# Nanobody design against a Porphyromonas DapH/DapD/GlmU-related protein

The target is a DapH/DapD/GlmU-related protein from Porphyromonas.

Target sequence: MKLLKIETEDGAVIEYRYKDVEQLKRLLPRSLRIKIGSDVELGNYVLIRENVKIGDGCIIGDDVEICSDVKIGNNVQIGAWCTIMDGVRIKDNAYLSPATDVTGE

Starting nanobody, numbered sequentially: QVQLVESGGSLVQPGGSLRLSCAASGRTDILRTVGWFRQAPGKEREFVAAIELRGGITNYADSAKGRFTLSRDNTKNTVYLQMNSLKPDDTAVYYCAARPHAYLSKSPELYNYWGQGTQVTVSS

In silico complex, binder last:
């Protein structure tokens, strides 16, 4: 079982326990507008905010934070402890080493 | 690992000012965000403000906007909260907290490291 966290605008944290990503897709409220592609691997303790798209074949490390309005392409590898800030777009096939902060600036 | 120590809490009159400090020690290189929270008796811990340590980007709760200002001194690993125009409703224990992510979270449970708190009392 892995844990996914959601932080709301008011600062509440909602936790989802899941066995695999396909189960997680069914658990997530559609109102959050989180879209996760096929063959995605998510690490433990990942945090995702609203209006996020993760393309096919991505590998997301443990303790990664993906902020609002982020679009992640296909076959992206994101190392553990990365922070992907609001509005960031990550191109297909990108690799982010652990503990990288990606900003929209 | 990481230790945070707050200082500067005091008794002040309404309309007064205080500057709180949050000094970090230990493995400070992993820290990306420092936040301030406060807790009055019988209430839940409330977000006040947060600052991202590399770029200096800040986020303030509505109750703090226009009255409180965050700043940092990276050479001393210290964050300051300047509190002006203090009101009785600002009376609380103020806590600094830190996290290894750049996002300025308002949620206390997303902060990994906490100080012991400093009391601010605003009364005549």
């Amino acid at each position: 079982m892995k844990l996914l966290k959601i932080e709301t605008e008011d600062g509440a944290v909602i936790e989802y326990r899941y066995k695999d990503v396909e189960q997680l897709k069914r658990l997530l409220p559609r109102s959050l507008r989180i879209k996760i592609g096929s063959d995605v691997e998510l690490g433990n303790y990942v945090l995702i905010r609203e209006n996020v798209k993760i393309g096919d074949g991505c590998i997301i490390g443990d303790d990664v934070e993906i902020c609002s309005d982020v679009k992640i392409g296909n076959n992206v590898q994101i190392g553990a402890w990365c922070t992907i800030m609001d509005g960031v777009r990550i191109k297909d096939n990108a690799y982010l080493s652990p503990a990288t902060d990606v900003t929209g600036e | 690992q990481v230790q945070l120590v707050e200082s500067g809490g005091s008794l002040v009159q309404p309309g007064g000012s205080l500057r709180l400090s949050c000094a970090a020690s230990g493995r400070t290189d992993i820290l990306r965000t420092v936040g301030w929270f406060r807790q009055a008796p019988g209430k839940e811990r409330e977000f006040v403000a947060a600052i991202e340590l590399r770029g200096g980007i800040t986020n303030y709760a509505d109750s703090a906007k226009g009255r409180f200002t965050l700043s940092r001194d990276n050479t001393k690993n210290t964050v300051y909260l300047q509190m002006n125009s203090l009101k009785p409703d600002d009376t609380a224990v103020y806590y600094c907290a830190a996290r290894p992510h750049a996002y300025l979270s308002k949620s206390p449970e997303l902060y990994n490291y906490w100080g012991q708190g400093t009391q601010v009392t605003v009364s005549s």

Nothing here is measured in the lab: every structure, and the verdict on every change, comes from computational prediction.

## 1. A102S and L104P

Together, A102S and L104P in CDR3 give a better predicted binder, and both are kept. A102 only grazes target T83, M85 and D101, whereas S102 hydrogen-bonds to D101. Position 104 has no stable contact before or after, but binder K106 now rests against target D10 and G11. The new bond and a stiffer loop may both help; this step cannot separate them.

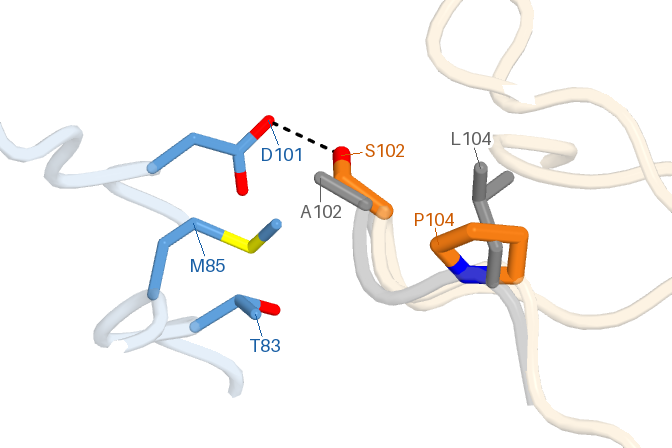
A102S and L104P near target T83, M85 and D101, with old side chains gray, new ones orange and target residues blue. These views use one predicted model apiece and draw its polar contacts as dashes; the discussion ignores those that don't recur across predictions.

## 2. S105N

S105N makes a poorer predicted binder and is dropped. Asparagine retains the hydrogen bond to target E7, but binder H101 loses its bond to target E65, and binder K106 leaves target D10. The larger side chain may shift the surrounding loop.

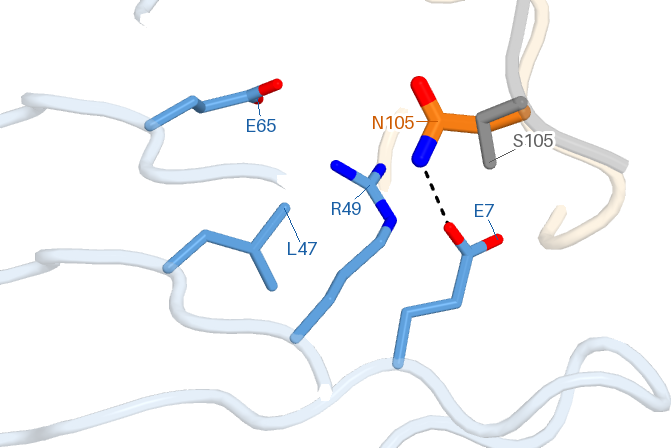
S105N with target E7, L47, R49 and E65.

## 3. E109D

Predicted binding is essentially unchanged by E109D, so E109 stays. Either acid at this CDR3 position lies against target V13, suggesting that the contact does not need glutamate's extra length.

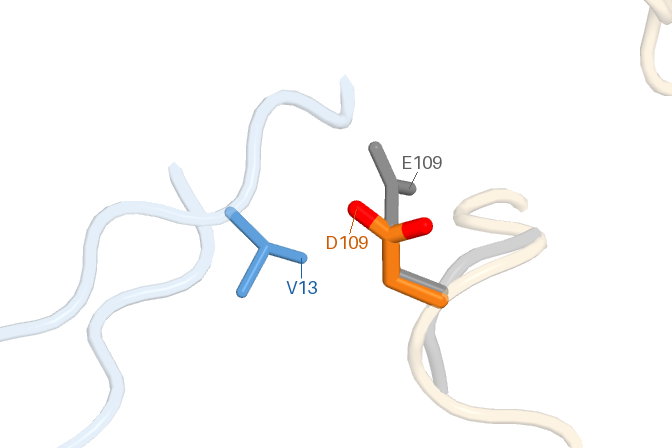
E109D beside target V13.

## 4. S107F

With S107F, the nanobody is a far poorer predicted binder. Serine, which is retained, hydrogen-bonds to target E7 and the backbone of G11. Phenylalanine lacks the hydroxyl and is probably too bulky here, although the variant cannot be placed reliably enough to show this.

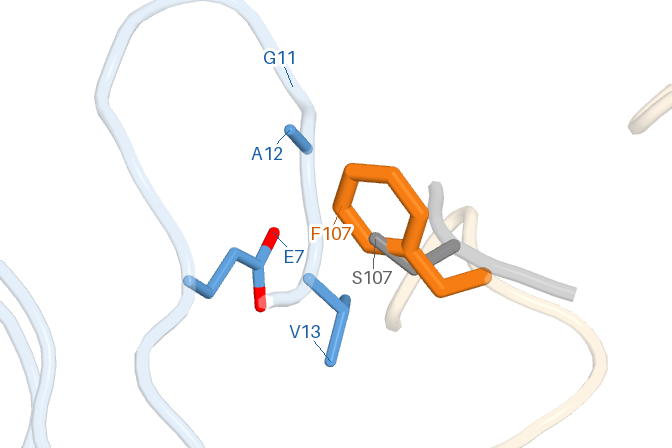
S107F with target E7, G11, A12 and V13.

## 5. S107L

S107L also yields a far poorer predicted binder and is discarded. Its position on the target is uncertain, but leucine's side chain cannot replace serine's bonds to target E7 and G11. The problem therefore seems to extend beyond aromatic rings.

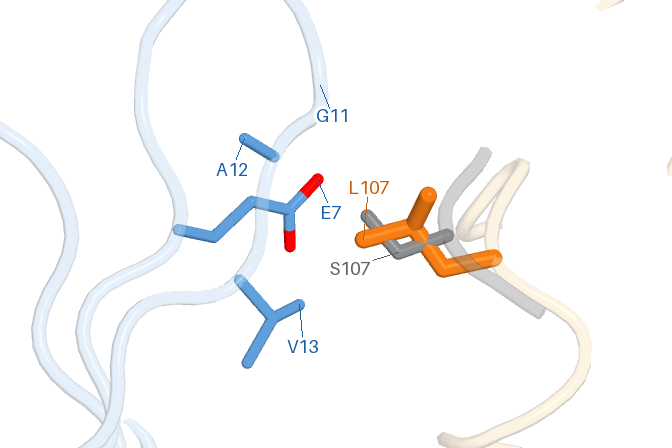
S107L with target E7, G11, A12 and V13.

## 6. L110F

The change L110F produces a much poorer predicted binder, and leucine stays. L110, late in CDR3, nestles against E7, V13 and L47 on the target's strands. No dependable arrangement emerges for the variant; a rigid ring may not fit where branched leucine does.

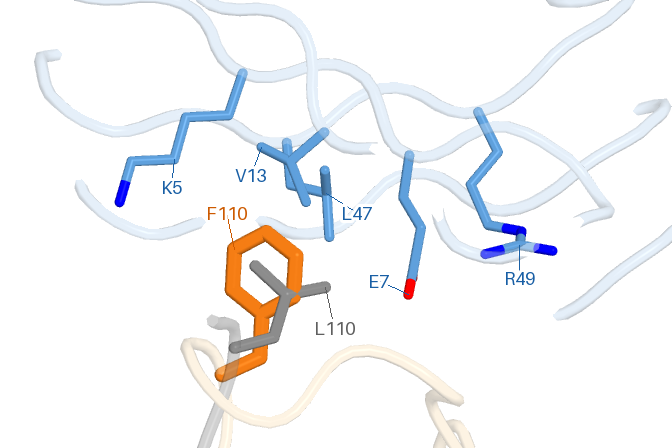
L110F among target K5, E7, V13, L47 and R49.

## 7. Y103N

Y103N is a better predicted binder and becomes the best design so far. Tyrosine lies against target R49, C67 and M85, while asparagine keeps the C67 contact and hydrogen-bonds to target E7 and E65. A compact amide plausibly suits these acids better than a large ring. Among other shifts, binder I57, S102 and K106 gain contacts with target M85, T83 and E9, respectively.

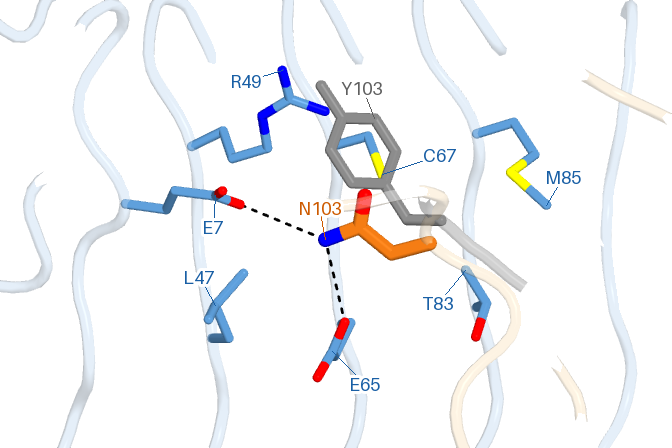
Y103N with target residues including E7, R49, E65, C67 and M85.

## 8. P104V

A poorer predicted binder results from P104V, so proline remains. Neither residue touches the target consistently. Elsewhere, binder K106 loses target E9 while binder L110 gains target E7, an exchange that explains little. Proline may help by restricting the shape of CDR3.

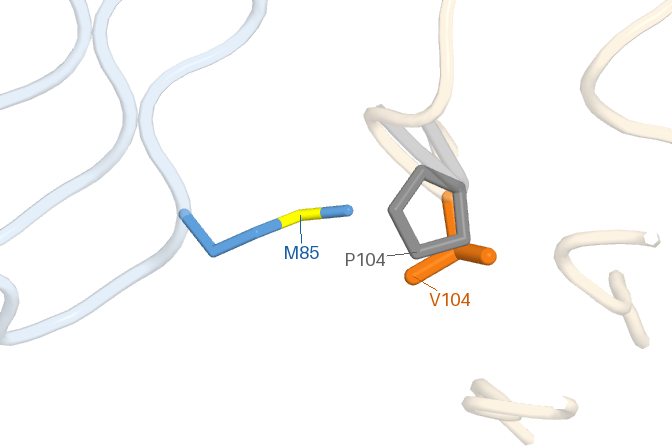
P104V near target M85.

## 9. P100R

P100R leaves the nanobody a poorer predicted binder and is not kept. Both residues sit against target W81, and binder R32 in CDR1 gains a salt bridge to target D101. However, binder N103 loses its hydrogen bond to target E65, and binder I57 and E109 part from target M85 and V13. Replacing the rigid proline may disturb how the whole loop sits.

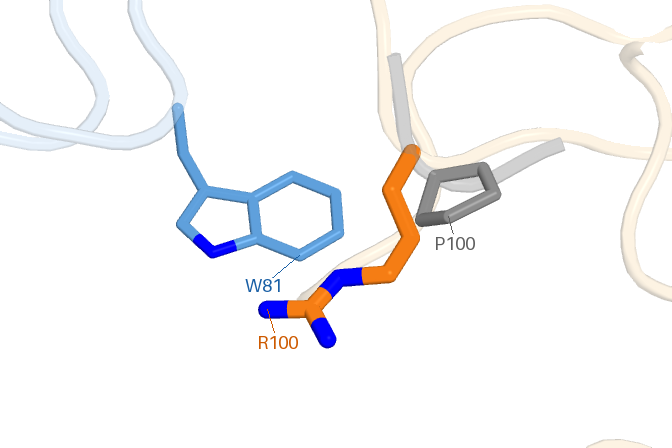
P100R beside target W81.

## 10. E52R

In CDR2, E52R gives a poorer predicted binder and is set aside. Glutamate sits near the like-charged target D101, and arginine turns that repulsion into a salt bridge, so the contacts do not explain the result. One possibility is that a second arginine crowds binder R54, which already pairs with D101.

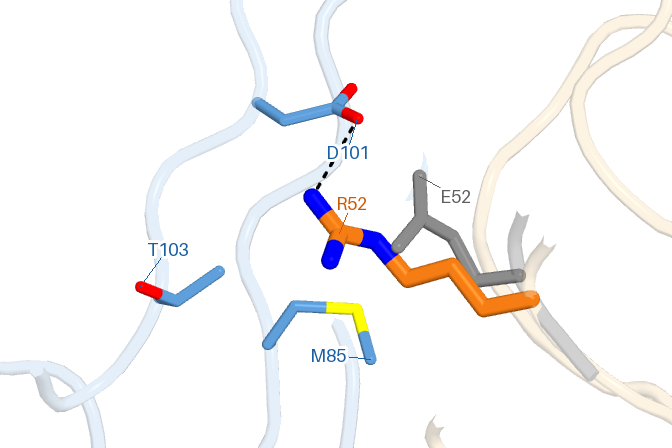
E52R with target M85, D101 and T103.

## 11. P100Q and S107Y

Combining P100Q with S107Y makes a far poorer predicted binder, and neither is carried forward. The originals contact target W81 (from P100) and E7 and G11 (from S107), but the variant has no trustworthy placement. Tyrosine fits the pattern of poorly tolerated bulk at 107, though the loss of proline may also contribute.

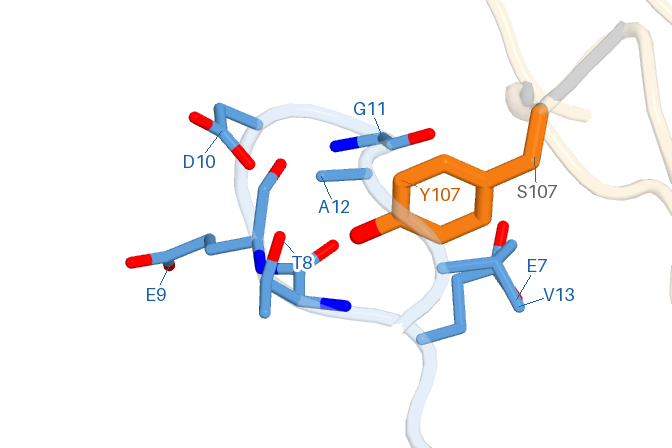
S107Y, laid onto the earlier design's pose, with target E7 through V13.

## 12. R54Y and S107G

The variant with R54Y and S107G is a much poorer predicted binder, and both changes are dropped. In CDR2, tyrosine gives up R54's salt bridge to target D101 and finds no lasting contact. Glycine only brushes target E7 and G11, without serine's hydrogen bonds, and binder K106 lets go of target E9, D10 and G11. Two parts of the interface suffer at once, so neither change can be blamed alone.

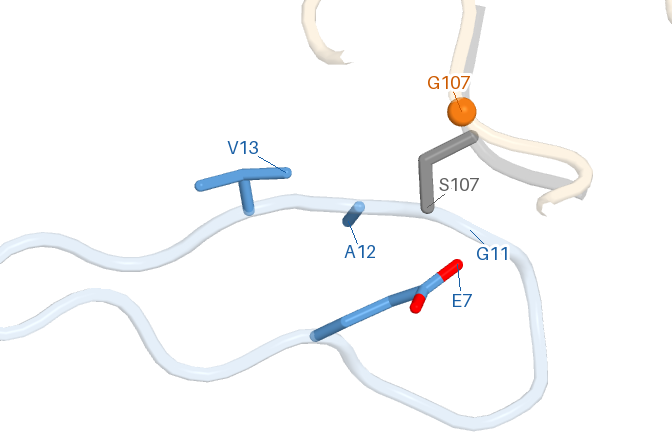
S107G with target E7, G11, A12 and V13.

## 13. E52N

E52N gives a better predicted binder, which is now the best design so far. Asparagine makes only glancing contact with target M85, but it removes the negative charge beside target D101. Given the result with arginine, the gain probably comes from relieving repulsion without adding a long, positive side chain.

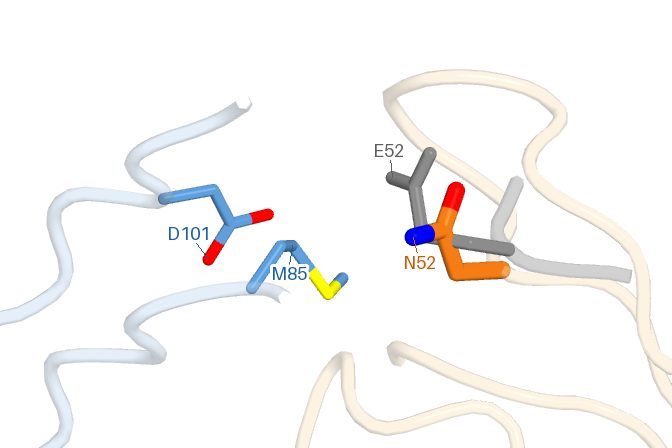
E52N near target M85 and D101.

## 14. R99G

After R99G, the design is a far poorer predicted binder, so arginine is retained. R99, at the start of CDR3, forms a salt bridge with target E65. Glycine removes the charge and loosens the backbone. Either could matter, and the variant's modelled position is too uncertain to distinguish them.

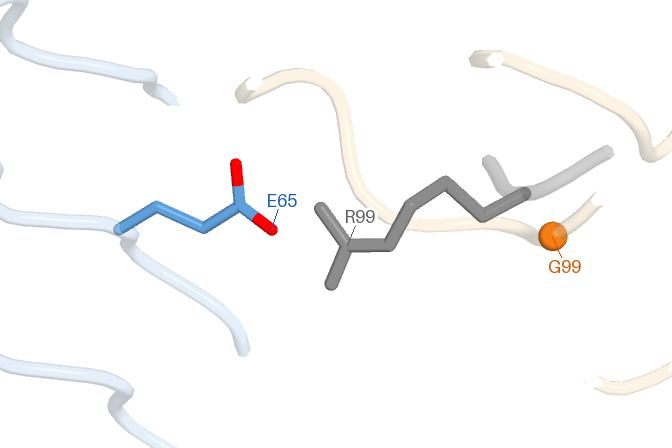
R99G beside target E65.

## 15. N52M

N52M is about as good a predicted binder as the best design so far, and N52 stays. Methionine makes fuller contact with target M85 and reaches D101, but binder I57 loses M85 and binder H101 loses its bond to target E65. These effects may cancel, and both neutral residues appear acceptable here.

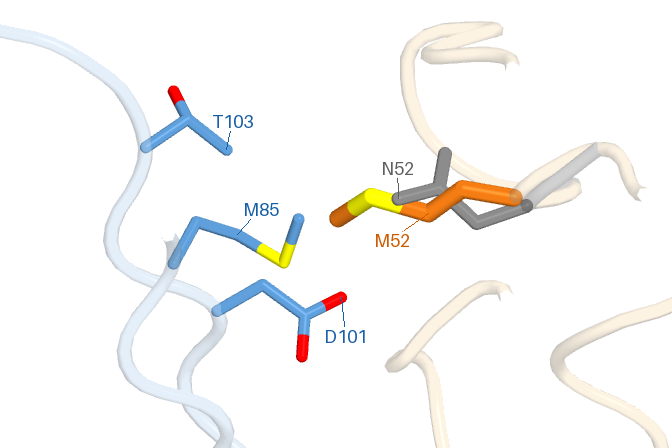
N52M with target M85, D101 and T103.

## 16. S102A

The reversion S102A makes a poorer predicted binder, so serine is kept. Alanine touches target T83 and D101 and bonds to T83 through its backbone, but it loses the hydrogen bond to D101. This isolates one change from step 1 and suggests that the hydroxyl helps, at least in the present design.

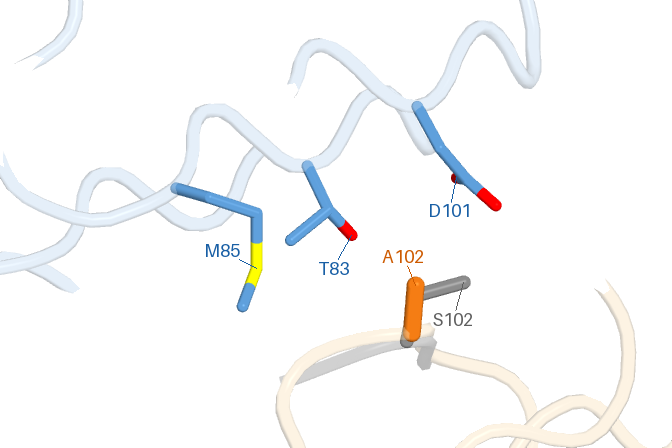
S102A with target T83, M85 and D101.

## The final design and what the target favors

The best design overall carries E52N, A102S, Y103N and L104P, and is a far better predicted binder than the starting nanobody, with a confidently modelled interface.

Final sequence: QVQLVESGGSLVQPGGSLRLSCAASGRTDILRTVGWFRQAPGKEREFVAAINLRGGITNYADSAKGRFTLSRDNTKNTVYLQMNSLKPDDTAVYYCAARPHSNPSKSPELYNYWGQGTQVTVSS

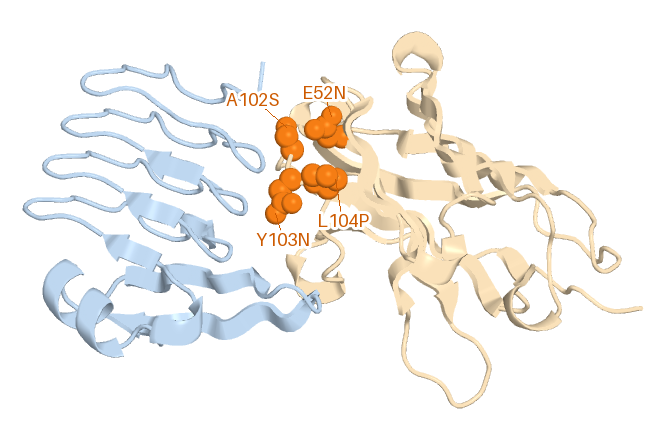
The final complex, with the target pale blue, the binder pale orange and side chains that differ from the start as orange spheres.

The predictions favor a CDR3 that meets the target's acids with well-placed polar groups. Binder R99 pairs with target E65, which H101 and N103 also hydrogen-bond. Binder N103, S105 and S107 converge on target E7, and N103 also bonds to target R49. Target D101 takes a hydrogen bond from binder S102 and a salt bridge from R54 in CDR2. Serine is preferred over each alternative tried at 102, 105 and 107, and asparagine over tyrosine at 103.

Around this polar core, the predictions favor modest hydrophobic contacts: binder L110 on target V13 and L47, P100 on target W81, and I57 and P104 on target M85, although I57 is never varied. The two prolines may also hold the loop in shape. Binder position 52 does best with a neutral residue, either asparagine or methionine, while 109 accepts either acid.

The predictions most strongly disfavor bulky side chains at binder position 107, phenylalanine at 110 and glycine at 99. They also disfavor both glutamate and arginine at 52, even though arginine gains a salt bridge there.